The starting design is a 68-residue helical minibinder, and its target is the epsilon chain of ATP synthase from Planctomycetota.

Target sequence: MATPIHCTVVTPNAISLEEKATYVSFEAWDGQVGVMPGASPFLTKLGTGVLTVKCATGSTVQILTDGGFAQMQGDNLTLLADSTVDISSIDVKQASALLADANQKAMAPGNTSLAARESVERAQRVAQAKVNAAGRRAGQRA

Starting design: SEEFEVDEDMERDELLELLARILRRFFPDDDLVEEFAEVFKKFNPKIQRYWLKALIEFAEENERRRRQ

Here is the predicted structure of the unmutated complex.
């Protein structure tokens, strides 16, 4: 019997999540990552997306994460997340407004530096991810 | 070799320097090391030390495996 994953999500201010898990998935900078008990050690950069934790209790926890890093060592999976959002708290109107604002900024003439373009693109990714998560929440009611 | 250690008395600049030394063993790209540092700076010192201790264990386990 494989030892469950001890999954910890840490934000700048606190530990946001601590669960024993049979499976964890999250969005790394280069794609989706799935972690099973006994996974080899790794260190990777986080992108923007939904963290899904299948708890050993049978329940499932989902959190939108944006930015940071993930480390797997031994039985411990730790995510150092720049920010997290409980997907149940996402206001679809607010997320849509943020997306519209980010899209408008992407079209602005002053958005020419690499850093400025990356900032606007990150804002677009975050806003889009919030809109998507709000839509999935409605569809995954069953 | 005993290269990495976290003390409760370490100041923020010392923690960041230690982070950079560890990360250079795994990521020769200085830009990626800087990205780690910028995220790491946002966390309070208790969490910084917690994560650095875990990172040191990761680095030491990786070194031990390579010597086998």
């Amino acid at each position: 019997m494989a030892t469950p994953i001890h999954c910890t999500v840490v934000t700048p201010n606190a530990i946001s999540l601590e669960e024993k898990a049979t499976y964890v998935s999250f969005e790394a900078w280069d794609g989706q990552v799935g972690v099973m008990p006994g996974a080899s050690p790794f260190l990777t950069k986080l992108g923007t997306g939904v963290l899904t934790v299948k708890c050993a209790t049978g329940s499932t926890v989902q959190i939108l994460t944006d930015g940071g890093f993930a480390q797997m060592q031994g039985d411990n999976l730790t995510l150092l997340a720049d920010s997290t959002v409980d997907i149940s708290s996402i206001d679809v109107k607010q997320a849509s407004a943020l997306l519209a604002d980010a899209n408008q900024k992407a079209m602005a003439p002053g958005n020419t530096s690499l850093a400025a373009r990356e900032s606007v693109e990150r804002a677009q990714r975050v806003a889009q991810a919030k809109v998507n998560a709000a839509g999935r929440r409605a569809g995954q009611r069953a | 070799s005993e290269e990495f250690e976290v003390d409760e008395d370490m100041e923020r600049d010392e923690l960041l320097e230690l982070l950079a030394r560890i990360l250079r063993r795994f990521f020769p790209d200085d830009d990626l090391v800087e990205e780690f540092a910028e995220v790491f700076k946002k966390f309070n010192p208790k969490i910084q030390r917690y994560w650095l201790k875990a990172l040191i264990e990761f680095a030491e386990e990786n070194e031990r495996r390579r010597r086998q």

The binder lays its second and third helices and nearby loops across the target's strands. Binder F27, F36, W51 and F58 gather around target L43, while binder F43 and I47 cover the stretch from target V10 to A14. Salt bridges join binder E35 to target K45 and binder K42 to target D82.

Every effect described here rests on a structure prediction model's score for the interface, so structures and outcomes alike are computed, not measured. Replacements are always in the binder, and each variant is built on, and compared with, the best design so far.

The first variant combines E35H and L55K. E35 holds the salt bridge to target K45, and L55 only grazes target L43 and Q71. It underperforms in silico, and the model cannot place it reliably. Losing a charge pair and bringing lysine near a hydrophobic patch could each contribute.

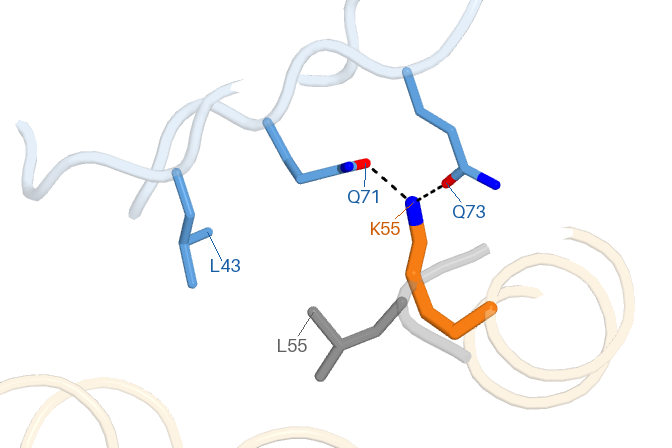
L55K beside target L43, Q71 and Q73, with the old side chain gray, the new one orange and target residues blue. Here and below, any dashes link polar atoms that lie close in one sampled model; the text follows the consensus of the predictions, so the two can differ.

Next come L55N and F58L, changing that same grazing leucine and a ring that covers target P41, F42, L43 and Q73. This variant is superior by the score, and both replacements are kept. N55 hydrogen-bonds to target Q71, and L58 retains only Q73. Binder F27 picks up target P41 and F42, and binder F26 reaches Q73. The new bond and rearranged rings plausibly outweigh losses elsewhere, including binder A54's backbone bond to Q71.

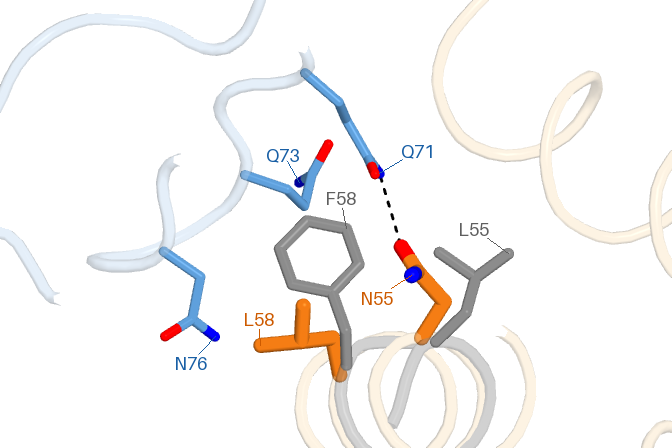
F58L and L55N with target Q71, Q73 and N76, the old binder laid onto the new pose.

F27S and F40V alter two phenylalanines, the former now lying against target P41, F42, L43 and Q71, the latter against target L80. The variant underperforms in silico by a wide margin, with no dependable binding geometry. Both replacements shrink the side chain, probably leaving hydrophobic surface uncovered.

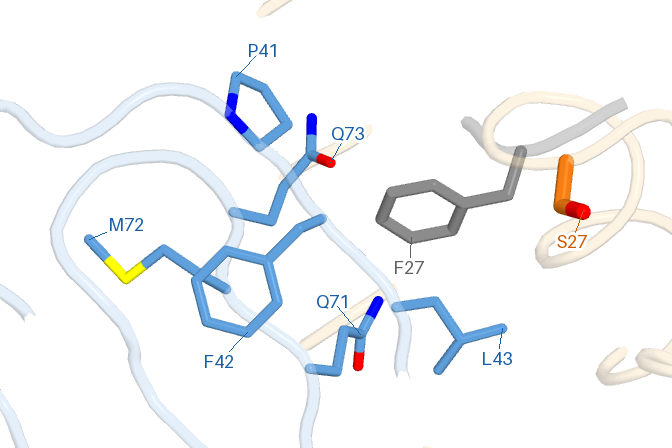
F27S with target P41, F42, L43, Q71, M72 and Q73.

In F43I with N55S, the old ring rests on target V10, T11, P12 and L80, and the asparagine bonds to target Q71. The result is far inferior by the score, and its placement is uncertain. Branched isoleucine may fit the ring's site poorly, and serine may be too short to reach Q71.

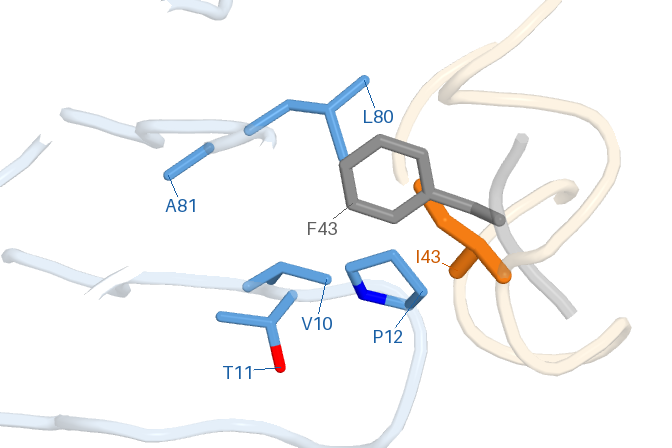
F43I with target V10, T11, P12, L80 and A81.

F36Y and F40R follow. F36 touches target L43, F69 and L80, and F40 also touches L80. This pair underperforms heavily in silico and yields no trustworthy complex. Burying a hydroxyl or a charge among these nonpolar groups is likely to be costly.

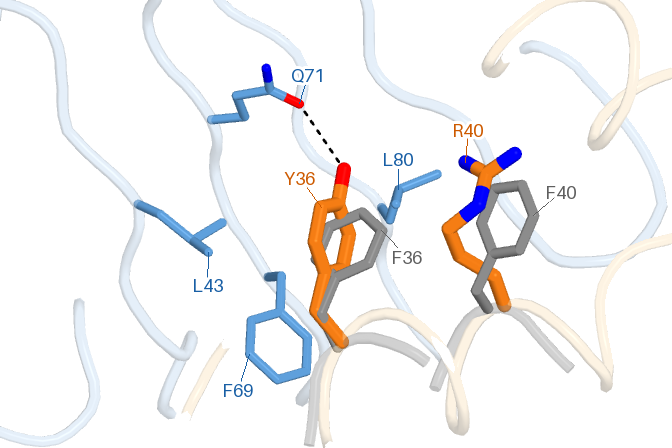
F36Y and F40R with target L43, F69, Q71 and L80.

E35D shortens the acid that pairs with target K45 and leans on F69, while F43W enlarges the ring beside target P12. By the score the variant is much inferior, and the model finds no convincing arrangement. Aspartate may fall short of the lysine, and tryptophan may crowd its site.

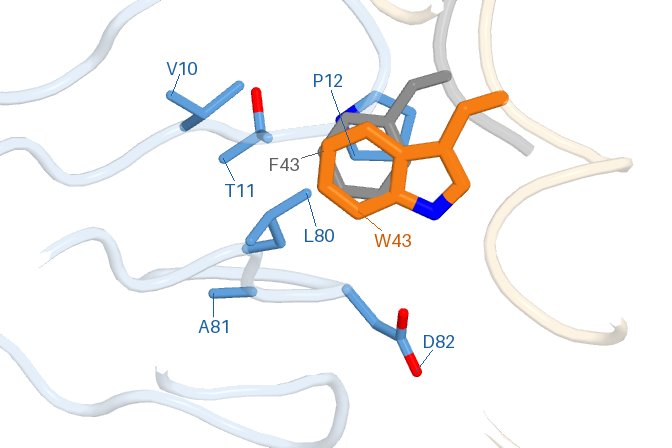
F43W with target V10, T11, P12, L80, A81 and D82.

The next variant carries F36L, at the ring over target L43, F69 and L80, and Y50F, at a tyrosine touching target I15. It is level with the best design so far by the score and is not adopted. L36 keeps L43 and F69, though it and binder F40 both lose L80. F50 adds target T8, and binder L32 and W51 reach target K45 and T78 respectively, so gains and losses may cancel.

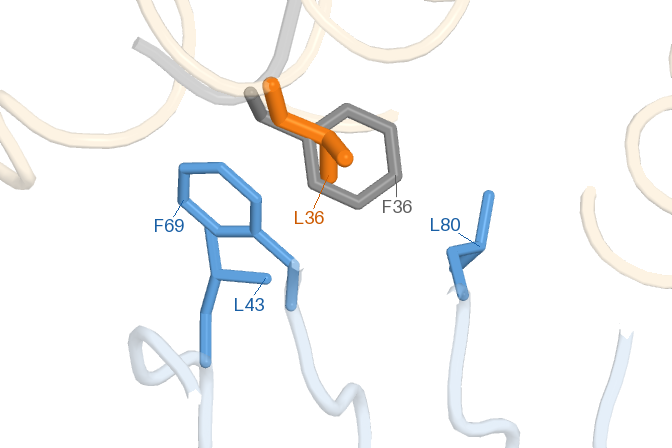
F36L with target L43, F69 and L80.

F26H changes a ring resting on target Q73, and F43Y adds a hydroxyl to the ring over target V10 through P12 and L80. Together they underperform in silico. H26 hydrogen-bonds to Q73, and Y43 keeps the old contacts while bonding to the backbone of target L80 and A81. However, binder E35 loses target F69 and binder V39 loses target G68. The new bonds may not repay the cost of stripping water from polar groups.

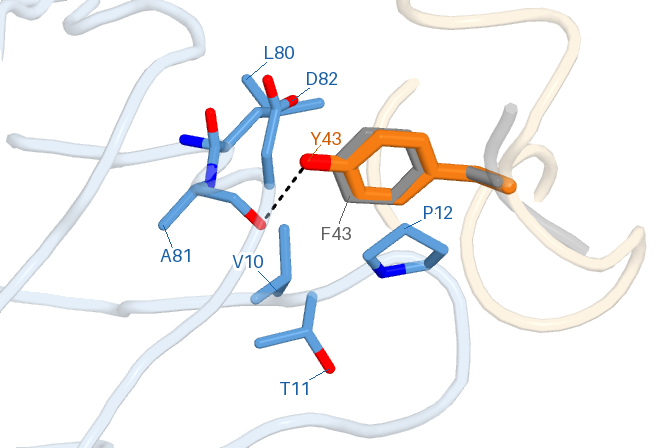
F43Y with target V10, T11, P12, L80, A81 and D82.

F27L and E35D trim the ring spanning target P41, F42, L43 and Q71 and the acid paired with target K45. The score rates this variant inferior. L27 reaches only L43, D35 stays on target F69 without the salt bridge, and binder F40 loses target L80. Both new side chains appear too short to do the old jobs.

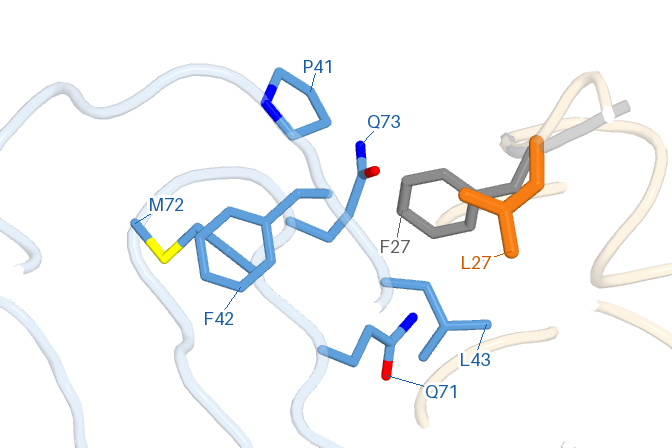
F27L with target P41, F42, L43, Q71, M72 and Q73.

F43L is then paired with Y50P, replacing the ring beside target P12 and the tyrosine on target I15. The variant is far inferior by the score, with no reliable placement. Proline lacks a backbone NH and may distort the third helix, so leucine's own effect is unclear.

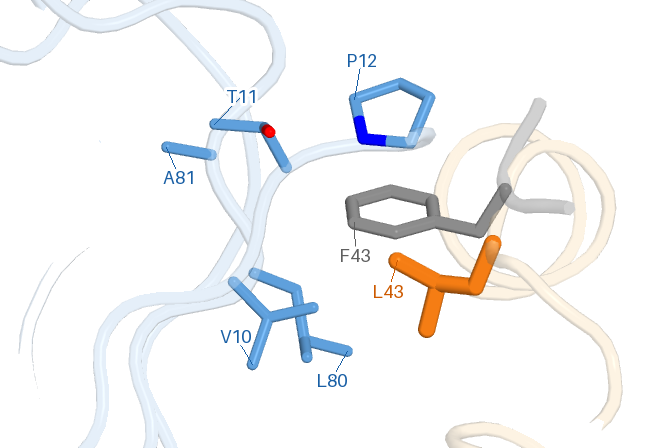
F43L with target V10, T11, P12, L80 and A81.

E35Q removes the charge facing target K45, and F43Y again alters the ring by target P12 and L80. This combination underperforms in silico. Q35 makes a neutral hydrogen bond to K45 and leaves target F69, while Y43 again bonds to the backbone of L80 and A81. Binder V39 loses target G68 in both variants with Y43, hinting that the hydroxyl nudges the second helix out of position.

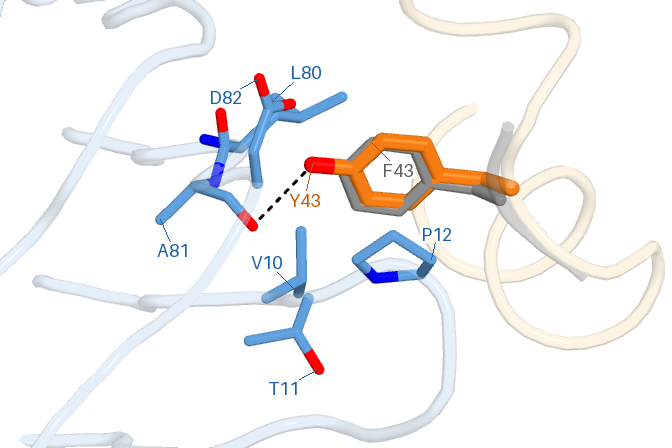
F43Y alongside target V10, T11, P12, L80, A81 and D82.

F36L returns, at the ring on target L43, F69 and L80, now with I47M, where isoleucine touches target V10 and A14. The variant proves inferior by the score. M47 adds target N13, but L36 holds only F69. Since F36L also appeared in a variant that broke even, flexible methionine or the pairing itself may be responsible.

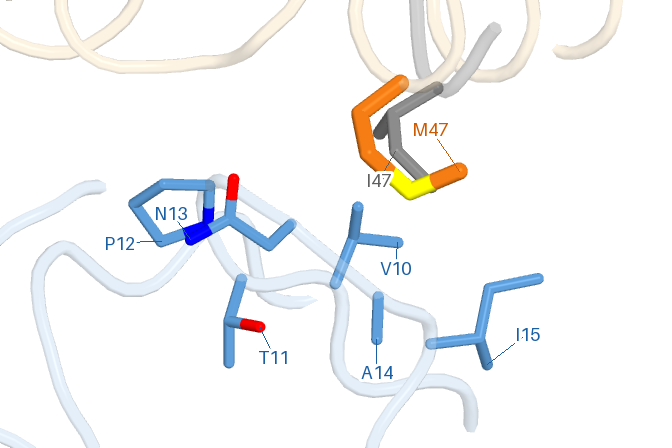
I47M with target V10, T11, P12, N13, A14 and I15.

N44T and W51V come next. N44 hydrogen-bonds to the backbone of target P12, while W51 bonds to target Q71 and lies against it and L80. This variant outperforms in silico and becomes the best design so far. T44 preserves the P12 bonds and adds contact with target N13. V51 merely brushes target V10, which binder Y50 now contacts too. Removing the bulky ring may let the helix settle closer, although neither replacement can be credited alone.

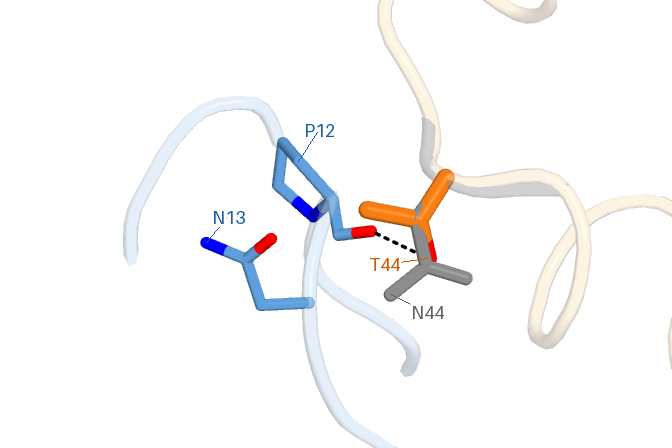
N44T with target P12 and N13.

F40M alters the ring on target L80, and Y50T replaces a tyrosine that now covers target T8, V10 and I15 and hydrogen-bonds to E18. The pair is inferior by the score. M40 still touches L80, but T50 has no lasting contact, and binder V39 loses target G68. The loss of tyrosine's reach is the likelier cause.

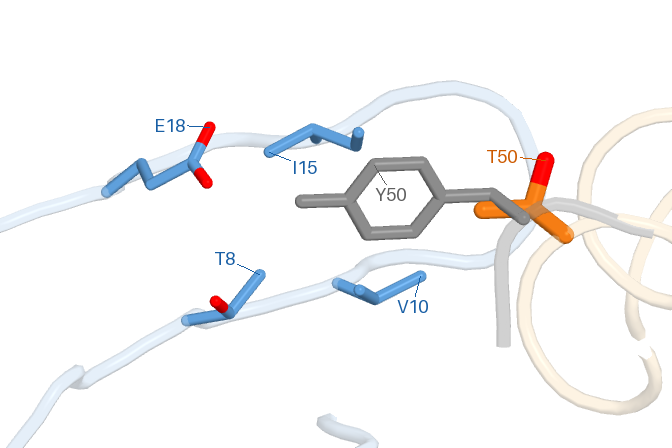
Y50T with target T8, V10, I15 and E18.

A54I and E57H change two third-helix residues that make no consistent contact with the target. The variant outperforms in silico, and both replacements are carried forward. I54 lightly touches target T8, N76 and T78, H57 remains out of contact, and binder V51 now meets target L80. Isoleucine may fill a gap, but such small contact changes do not fully explain the gain.

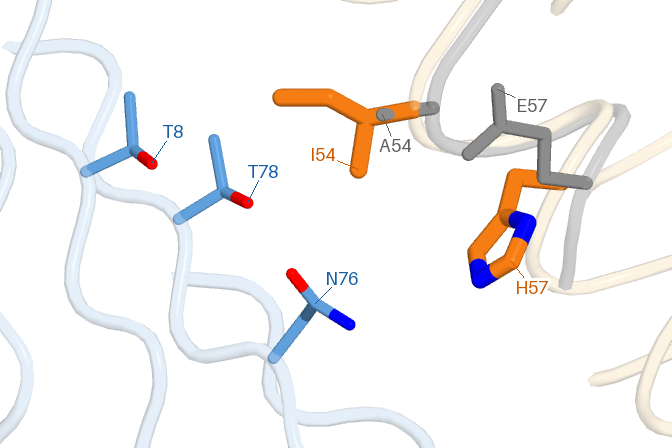
A54I with target T8, N76 and T78.

F36A and L52A cut back the ring on target L43, F69 and L80 and a leucine with no lasting target contact. The variant underperforms in silico. A36 retains only F69, A52 stays out of contact, and binder K42 comes near the like charge of target R122. Lost hydrophobic coverage is a plausible cause, though L52 may also support the binder's fold.

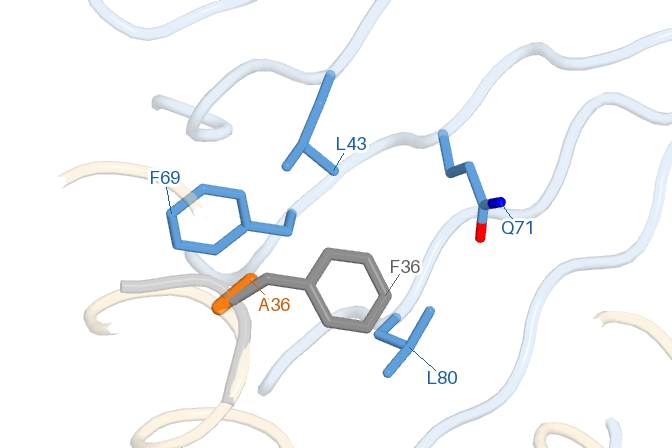
F36A with target L43, F69, Q71 and L80.

The best design overall carries N44T, W51V, A54I, L55N, E57H and F58L. It is far superior to the start by the score, and its interface is predicted with confidence.

Final design: SEEFEVDEDMERDELLELLARILRRFFPDDDLVEEFAEVFKKFTPKIQRYVLKINIHLAEENERRRRQ

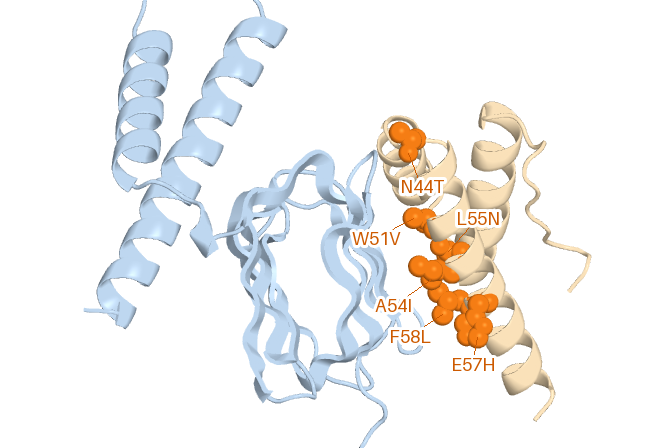
The whole final complex, target pale blue and binder pale orange, with side chains that differ from the start as orange spheres.

Because replacements came in pairs, preferences at single positions are inferences. The predictions favor a hydrophobic center, with binder F27 over target P41, F42 and L43, binder F36 and F40 on target L80, and binder F43 against target V10 through P12. Leucine can be tolerated at binder position 36, whereas every variant altering position 27 or 43 fares worse.

Around that center, they favor polar groups of the right reach: binder E35 for target K45, K42 for target D82, T44 for the backbone of target P12, Y50 for target E18 and N55 for target Q71. Along the third helix, they favor aliphatic side chains at 47, 51, 54 and 58, with large rings dispensable at 51 and 58. They argue against shortening or neutralizing E35, putting small or polar residues in the hydrophobic center, and trading Y50 for threonine or proline.